# Recognition of a Transglutaminase-like Domain by a Nanobody

The surface covered by this nanobody was a largely helical patch, edged by loops, on a transglutaminase-like domain-containing protein from Chromatiaceae. All structures described here were computed, and each outcome reflects a prediction about the interface rather than a measured affinity.

Target sequence: MRLLLAAEPLIEVDSEQIQHIAMLLKEANPMATASAINDWVSNHLQYSGYRRNAIGALAALNHRQGDCTEFAHLFIALARAADLPARTMAGYVLGPTQRPSAAGLHNWAEVLVHARWLIADPQHRLLGDGDGRYLATRRLGVVPEAPWPSEAVRFWVEGDGVSVRMR

Starting nanobody sequence: EVQLVESGGGLVQTGDSLRLSCAASGSIFSIMRGAWFRQAPGKQRELVARVTSSGSEPYADFAKVRFTISRDTAKQTVYLQMSSLRPEDTAVYYCAVFGPVDFYWGQGTQVTVSS

Predicted structure:
């Protein structure tokens, strides 16, 4: 749990700027805090298209832009600074076909609220259960974005034909 | 664009009271969240008190008894009432307010409490 409150590369929780914004967004209710952070990140950042290299939460905050990775990292930095455990997720957001595709590749956050991991996807203005559209995978192209052991995402195989592609 | 004007600081003696004001101007939005921070020489800026969007008023431990934050939405103003001031309260006091897209800092007002 403490590891999911701590700074890590590209998630600069200890930055004074991140700490101050998080304090201003914090509410007494953890769900209200998560919602305030998600909405603020959604409004603050502009989607900039694909980036070859992630630039981190603090750089994204200052430039007001990023791709899905920067939206997730800024959310996580602010959430952790507001004492909400949060972690990076990678996988697919399903479209109408409900099958994973390259067009659905996405990074998002999960945040722990009232003993439940909620999906926080500020790029898509979503906080909650994701309407069953989020398939978390270990990776697409590999290495955990951070040294967190809880990033060990098991594939989901459920019901009527969702399949996991092996790499 | 939103501008914040802080006032009410100054030099006072131990035991005195002061009321700091932070008025927002040039804005068409209501203040949803407000806070007061302070920064003593050589220290990091620290939270004093906040008023949340729901109206709750969390305080730092050192402020819980002696300070009161309030918000006047009609005047677009956030206040900090400080009583029983001590020399360790000497600092620059900054107001911060939150809007829908961004947040804003004031320029700071000096409070100096002499022995």
């Amino acid at each position: 749990m403490r590891l999911l409150l701590a700074a890590e590369p590209l998630i600069e929780v200890d930055s004074e700027q991140i700490q101050h914004i998080a304090m201003l967004l914090k509410e007494a209710n953890p769900m209200a805090t998560a919602s305030a952070i998600n909405d603020w990140v959604s409004n603050h950042l502009q989607y900039s298209g694909y980036r070859r290299n992630a630039i981190g939460a603090l750089a994204a905050l200052n430039h007001r832009q990023g791709d899905c990775t920067e939206f997730a990292h800024l959310f996580i930095a602010l959430a952790r600074a507001a004492d909400l455990p949060a972690r990076t997720m990678a996988g697919y957001v399903l479209g109408p076909t409900q099958r994973p595709s390259a067009a659905g590749l996405h990074n998002w956050a999960e945040v722990l609220v009232h003993a439940r991991w909620l999906i926080a996807d500020p790029q898509h203005r979503l906080l909650g259960d994701g309407d069953g559209r989020y398939l978390a995978t270990r990776r697409l192209g590999v290495v955990p974005e951070a040294p967190w052991p809880s990033e060990a995402v098991r594939f989901w195989v459920e019901g009527d034909g969702v399949s996991v592609r092996m790499r | 664009e939103v501008q914040l004007v802080e006032s009410g600081g100054g030099l006072v003696q131990t035991g005195d009271s002061l009321r700091l004001s932070c008025a927002a101007s040039g804005s068409i939005f209501s203040i949803m969240r407000g806070a007061w921070f302070r920064q003593a020489p050589g220290k990091q800026r620290e939270l004093v008190a906040r008023v949340t969007s729901s109206g709750s008023e969390p305080y730092a431990d050192f402020a819980k008894v002696r300070f009161t934050i309030s918000r006047d939405t009609a005047k677009q103003t956030v206040y900090l009432q400080m009583s029983s001031l001590r020399p360790e309260d000497t600092a620059v006091y900054y107001c911060a307010v939150f809007g829908p897209v961004d947040f804003y800092w004031g320029q700071g007002t000096q409070v100096t409490v002499s022995s």

Residues are numbered sequentially along each chain, not by an antibody convention. On the target, one helix presented H20, I21, M23, L24 and L25, followed by K26 and E27 in a loop. Another helix supplied W40, N43 and H44, with R64 nearby. The 115-residue binder met this patch with all three complementarity-determining regions (CDRs) and part of its framework. Each variant was compared with the parent sequence, meaning the best design up to that point.

## 1. V to S at position 101

After the mutation of V to S at position 101, the predicted affinity for the target was higher. In CDR3, valine had only grazed target W40, N43 and H44. Serine packed against N43 and formed a backbone hydrogen bond to H44, suggesting that a small polar residue let the loop settle against this polar end of the helix. The mutation was carried forward.

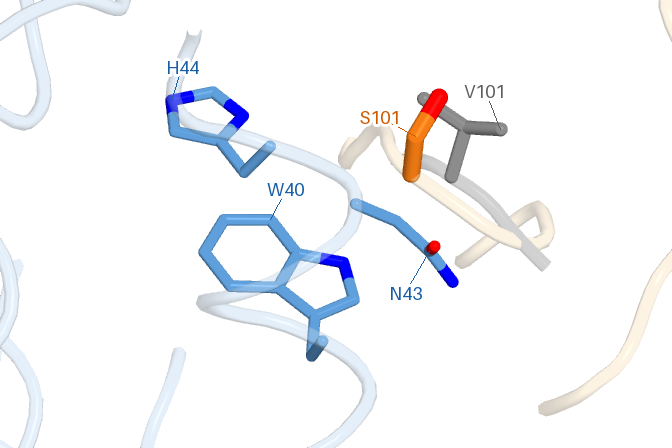
V to S at position 101 near target W40, N43 and H44, with the old side chain in gray, the new one in orange and target residues in blue. In every panel, a dashed line is a polar contact in that particular model; the discussion ignores those that don't recur across predictions.

## 2. P to R at position 100

According to the prediction, the variant with P to R at position 100 bound about as well as its parent. The CDR3 proline had made a backbone hydrogen bond to target N43, whereas arginine only brushed N43 and W40. Elsewhere, binder R50 gained packing against target M23, possibly offsetting the loss. The parent sequence was retained.

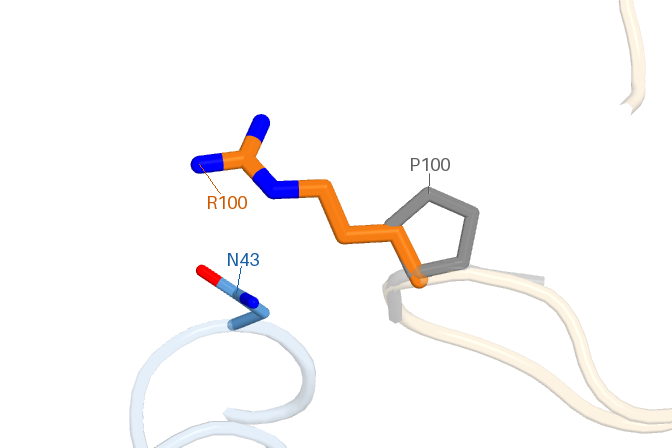
P to R at position 100, shown with target N43.

## 3. F to D at position 98 and P to R at position 100

Combining F to D at position 98 with P to R at position 100 amounted to a gain in predicted binding. The CDR3 phenylalanine had rested on target I21, L24, L25 and W40; aspartate gave up this packing for a hydrogen bond to W40. Arginine again made only glancing contact. Binder S54 acquired a hydrogen bond to target E27, and binder F103 reached target L25.

Since the arginine alone had been neutral, the aspartate probably contributed, although it was not tested separately. Removing a rigid ring may have allowed neighboring residues to fit better. Both mutations entered the parent sequence.

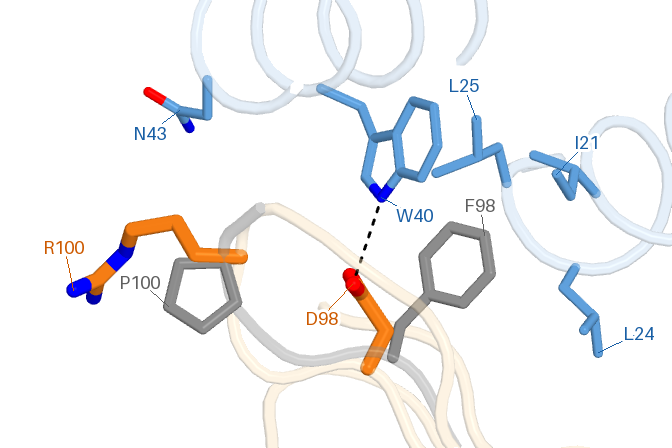
F to D at position 98 and P to R at position 100, with target I21, L24, L25, W40 and N43.

## 4. S to T at position 101

Changing S to T at position 101 left modelled binding essentially as it was. Threonine kept both the packing on target N43 and the backbone hydrogen bond to H44. Because threonine is branched like the original valine, its tolerance suggested that polarity mattered more here than shape. Serine stayed in the parent sequence.

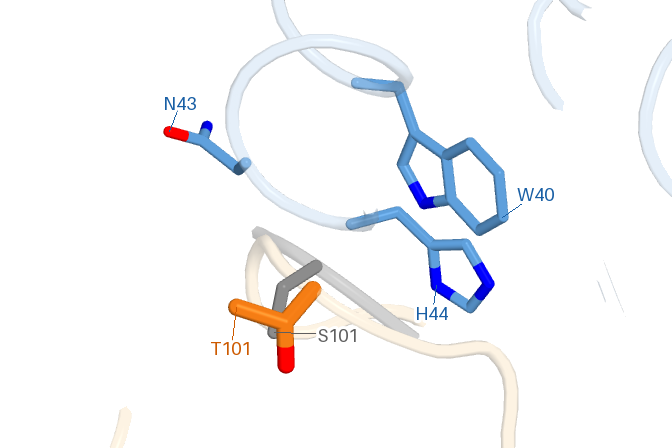
S to T at position 101 beside target W40, N43 and H44.

## 5. R to Y at position 50 and D to N at position 102

The variant carrying R to Y at position 50 and D to N at position 102 was predicted to lose much of its affinity. In CDR2, arginine had hydrogen-bonded to the backbone of target M23, L24 and K26. Tyrosine still packed on M23 and L24 but kept only the bond to M23. In CDR3, neutral asparagine reduced a salt bridge with target R64 to simple packing. The salt bridge from binder R33 to target E27 also disappeared. Either mutation could have been responsible, and neither was kept.

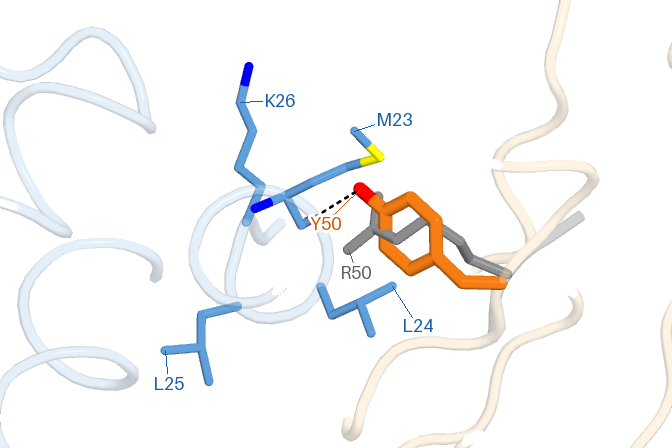
R to Y at position 50, with target M23, L24, L25 and K26.

## 6. A to T at position 35

The mutant with A to T at position 35 was expected to bind less avidly than its parent. The CDR1 alanine had lain at the edge of contact with target L24. Threonine packed against that leucine, while binder R50 lost its own packing there. A larger, partly polar side chain may have crowded this hydrophobic spot, so alanine was retained.

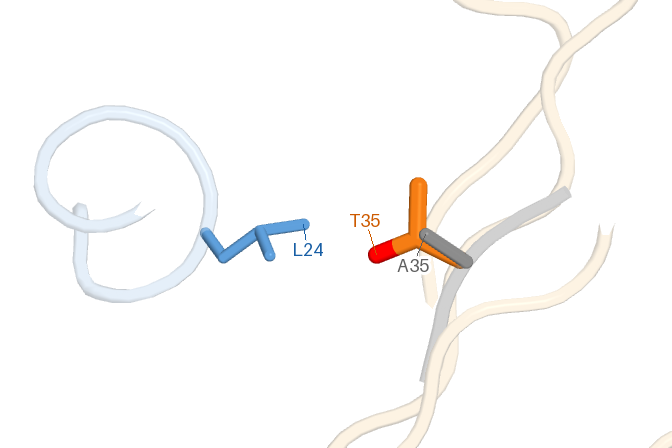
A to T at position 35 next to target L24.

## 7. R to Y at position 33

After the mutation of R to Y at position 33, predicted affinity was far lower. The CDR1 arginine had packed on target L25 and formed a salt bridge with E27, which uncharged tyrosine could not reproduce. The variant could not be placed reliably on the target, so its contacts were unknown. The parent sequence stood.

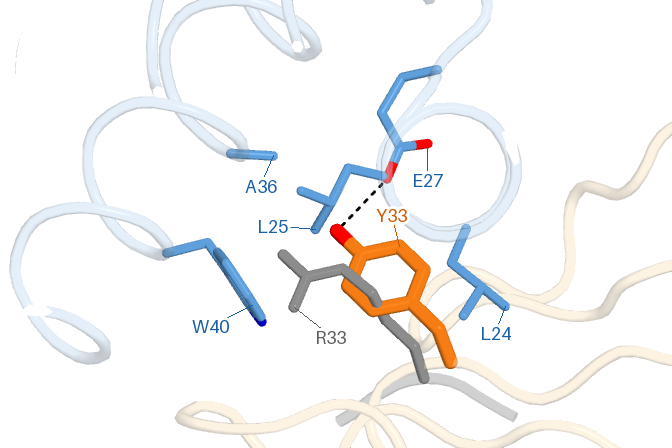
R to Y at position 33, with target L24, L25, E27, A36 and W40.

## 8. D to M at position 98

According to the prediction, D to M at position 98 made the nanobody bind far better than its parent. Methionine exchanged the hydrogen bond to target W40 for packing against I21, L24, L25 and W40. Binder R33 gained a hydrogen bond to the backbone of target L24, and binder A35 packed against the same residue.

The original phenylalanine had touched the same target residues, so hydrophobicity alone was not the explanation. A flexible, unbranched chain plausibly filled the hollow without the bulk of a ring or the cost of burying a charge. Methionine was carried forward.

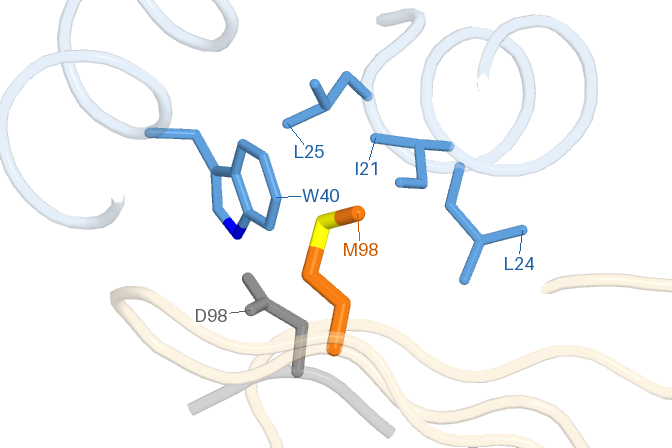
D to M at position 98 among target I21, L24, L25 and W40.

## 9. R to Y at position 33 and S to T at position 101

On the new parent, R to Y at position 33 together with S to T at position 101 represented a loss in predicted binding. Tyrosine packed on target L24 and L25 but lacked the E27 salt bridge and the bond to the L24 backbone. New hydrogen bonds from binder T52 and S54 to target E27 evidently did not compensate. Threonine preserved the contacts of serine and had been neutral before, making tyrosine the likelier cause. Neither mutation was adopted.

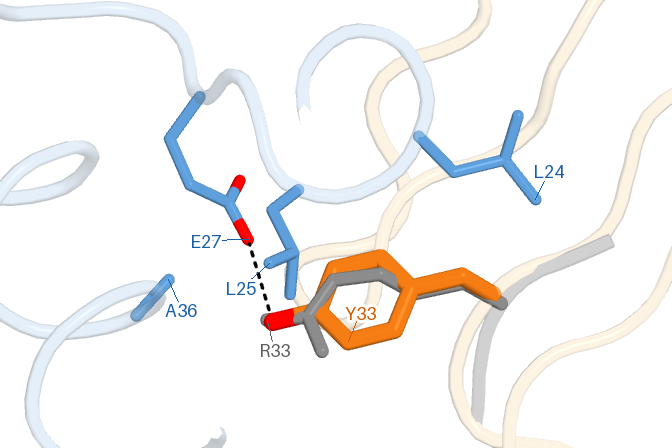
R to Y at position 33, with target L24, L25, E27 and A36.

## 10. S to T at position 30 and P to R at position 58

Introducing S to T at position 30 and P to R at position 58 left computed binding about the same. Position 30 in CDR1 made no consistent contact with either side chain. In CDR2, arginine just reached target A28, where proline had made no lasting contact. Both positions appeared peripheral, and the parent sequence was unchanged.

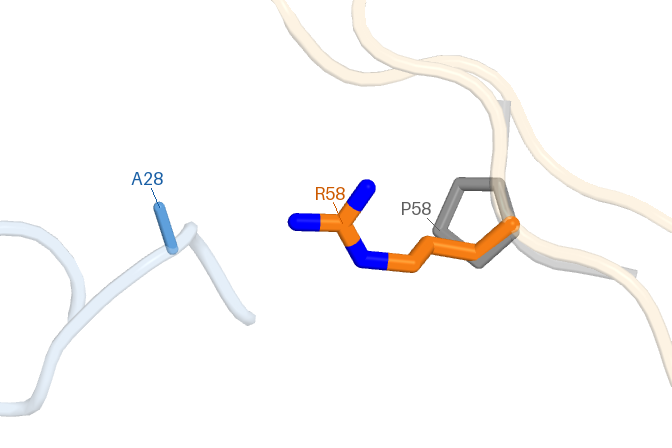
P to R at position 58 near target A28.

## 11. R to E at position 50 and A to H at position 96

The variant with R to E at position 50 and A to H at position 96 was predicted to suffer a large loss of affinity. Arginine had hydrogen-bonded to the backbone of target M23 and K26, and the CDR3 alanine had sat just within reach of target L24. No dependable binding geometry emerged for the variant. Glutamate cannot donate hydrogen bonds to backbone carbonyls, and histidine may have been too large, but their effects could not be separated. Both were discarded.

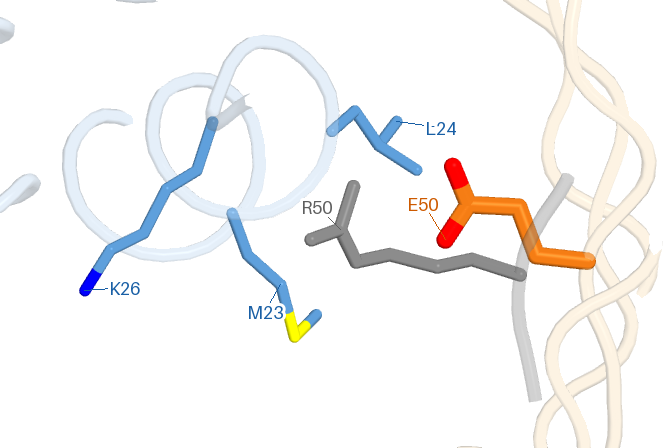
R to E at position 50, with target M23, L24 and K26.

## 12. R to L at position 33

The mutant with R to L at position 33 was expected to bind much less avidly than its parent. Leucine packed on target L24 but lost the hydrogen bond to its backbone, the packing on L25 and the salt bridge to E27. Hydrophobic contact apparently could not replace a long side chain with a charged tip. Arginine was retained.

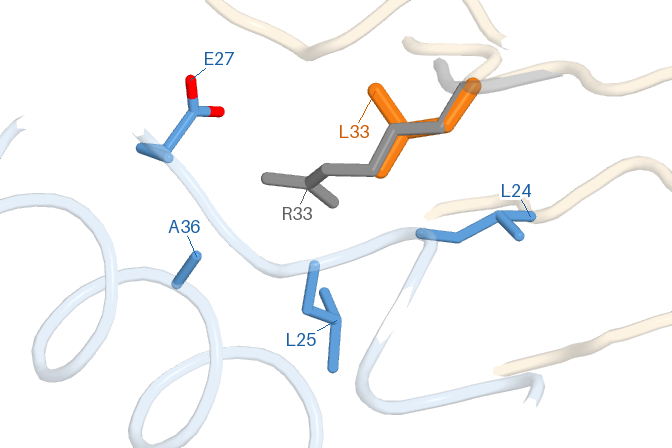
R to L at position 33, with target L24, L25, E27 and A36.

## 13. R to F at position 33

After the mutation of R to F at position 33, modelled affinity was much lower. Phenylalanine preserved the packing on target L25 but made neither polar interaction. As with tyrosine and leucine, the missing charge and hydrogen-bond donors offered the simplest explanation. The parent sequence was kept.

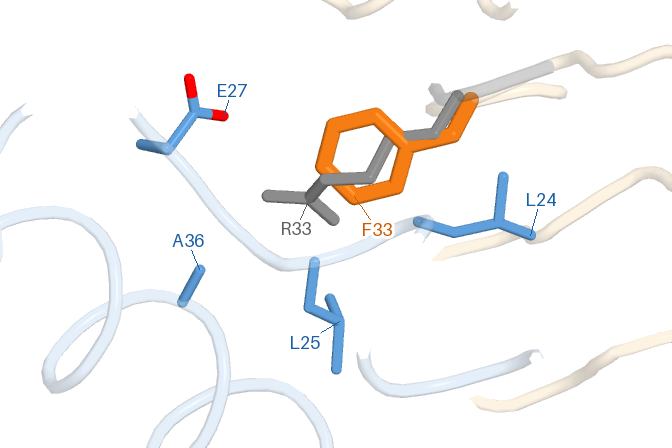
R to F at position 33, with target L24, L25, E27 and A36.

## 14. P to R at position 58

According to the prediction, P to R at position 58 alone made no appreciable difference to binding. Arginine again skimmed target A28, which proline had not engaged. A backbone hydrogen bond appeared between binder G99 and target W40, but it had also appeared in less favorable variants and seemed a poor guide to outcome. Proline remained.

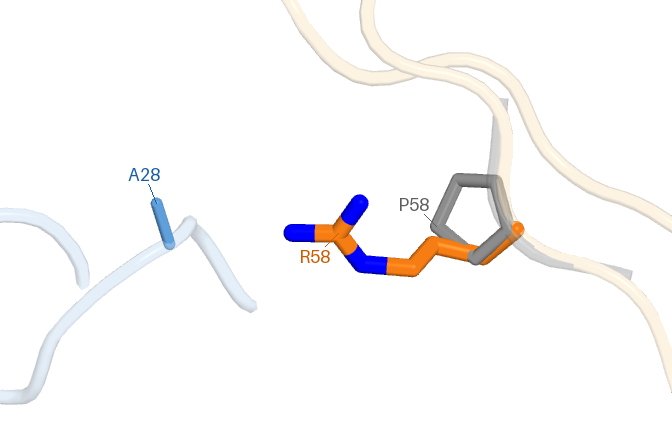
P to R at position 58, shown with target A28.

## 15. S to N at position 56

The mutation of S to N at position 56 proved neutral for predicted binding. The CDR2 serine had no persistent partner, and asparagine made only marginal contact with target A28. Exchanging small polar residues at the rim probably altered little, and the mutation was not carried forward.

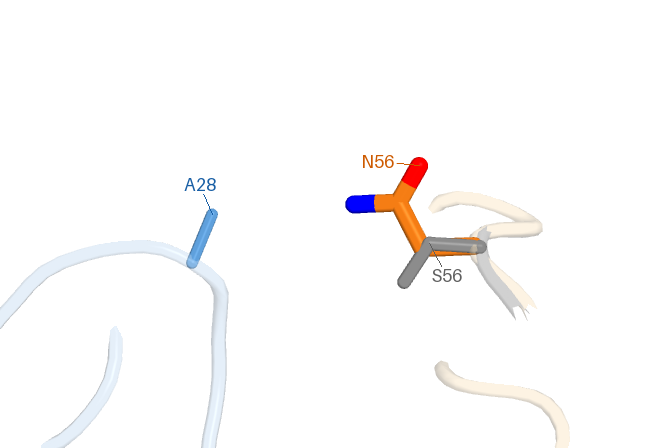
S to N at position 56 near target A28.

## 16. D to Y at position 102 and F to W at position 103

Together, D to Y at position 102 and F to W at position 103 weakened modelled binding. Tyrosine replaced the salt bridge to target R64 with a hydrogen bond and packing. Phenylalanine had packed on target I21 and L24, whereas tryptophan touched I21, W40, H44 and L61. Binder A35 and F37 also lost their packing on target L24. Either the missing charge or the added bulk may have been at fault, and both mutations were set aside.

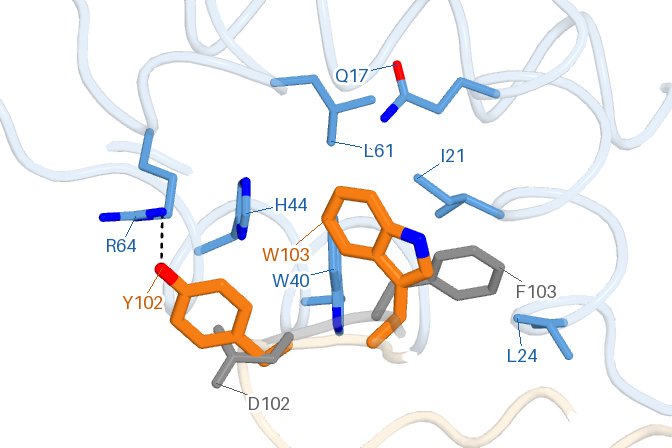
D to Y at position 102 and F to W at position 103, with target Q17, I21, L24, W40, H44, L61 and R64.

## What the target wants from a binder

The best design was variant 8, which carried F to M at position 98, P to R at position 100 and V to S at position 101. Its interface was modelled with confidence, and it was predicted to bind far better than the starting nanobody.

Final nanobody sequence: EVQLVESGGGLVQTGDSLRLSCAASGSIFSIMRGAWFRQAPGKQRELVARVTSSGSEPYADFAKVRFTISRDTAKQTVYLQMSSLRPEDTAVYYCAVMGRSDFYWGQGTQVTVSS

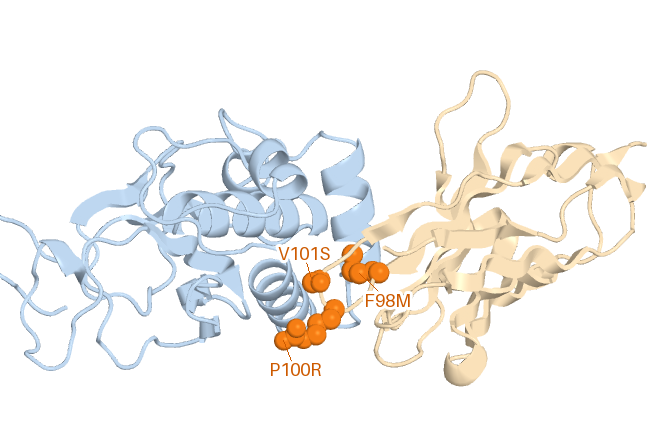
The final complex, with the target in pale blue, the binder in pale orange and the side chains that differ from the start as orange spheres.

The predictions favored a closely fitted hydrophobic center bordered by polar anchors. At binder position 98, flexible methionine best suited the hollow formed by target I21, L24, L25 and W40. Binder F103 adjoined it, while framework residues F37, L47 and W105 covered the stretch from target H20 to L24. At position 101, a small hydroxyl-bearing residue, serine or threonine, suited target N43 and H44.

The clearest anchor was binder R33, paired with target E27; every aromatic or aliphatic replacement tested lowered predicted binding. Binder R50, bonded to the target backbone, and D102, paired with target R64, also appeared worth preserving, although they were changed only in double mutants. Binder R100 hydrogen-bonded to target N43 in the final model but lay near the like charge of target R125 and had shown no benefit alone. The mutations tried at positions 30, 56 and 58 mattered little.

Overall, the predictions argued against trading the anchoring charges for extra packing and against crowding target L24, whether from position 35 or, less certainly, from positions 96 and 103.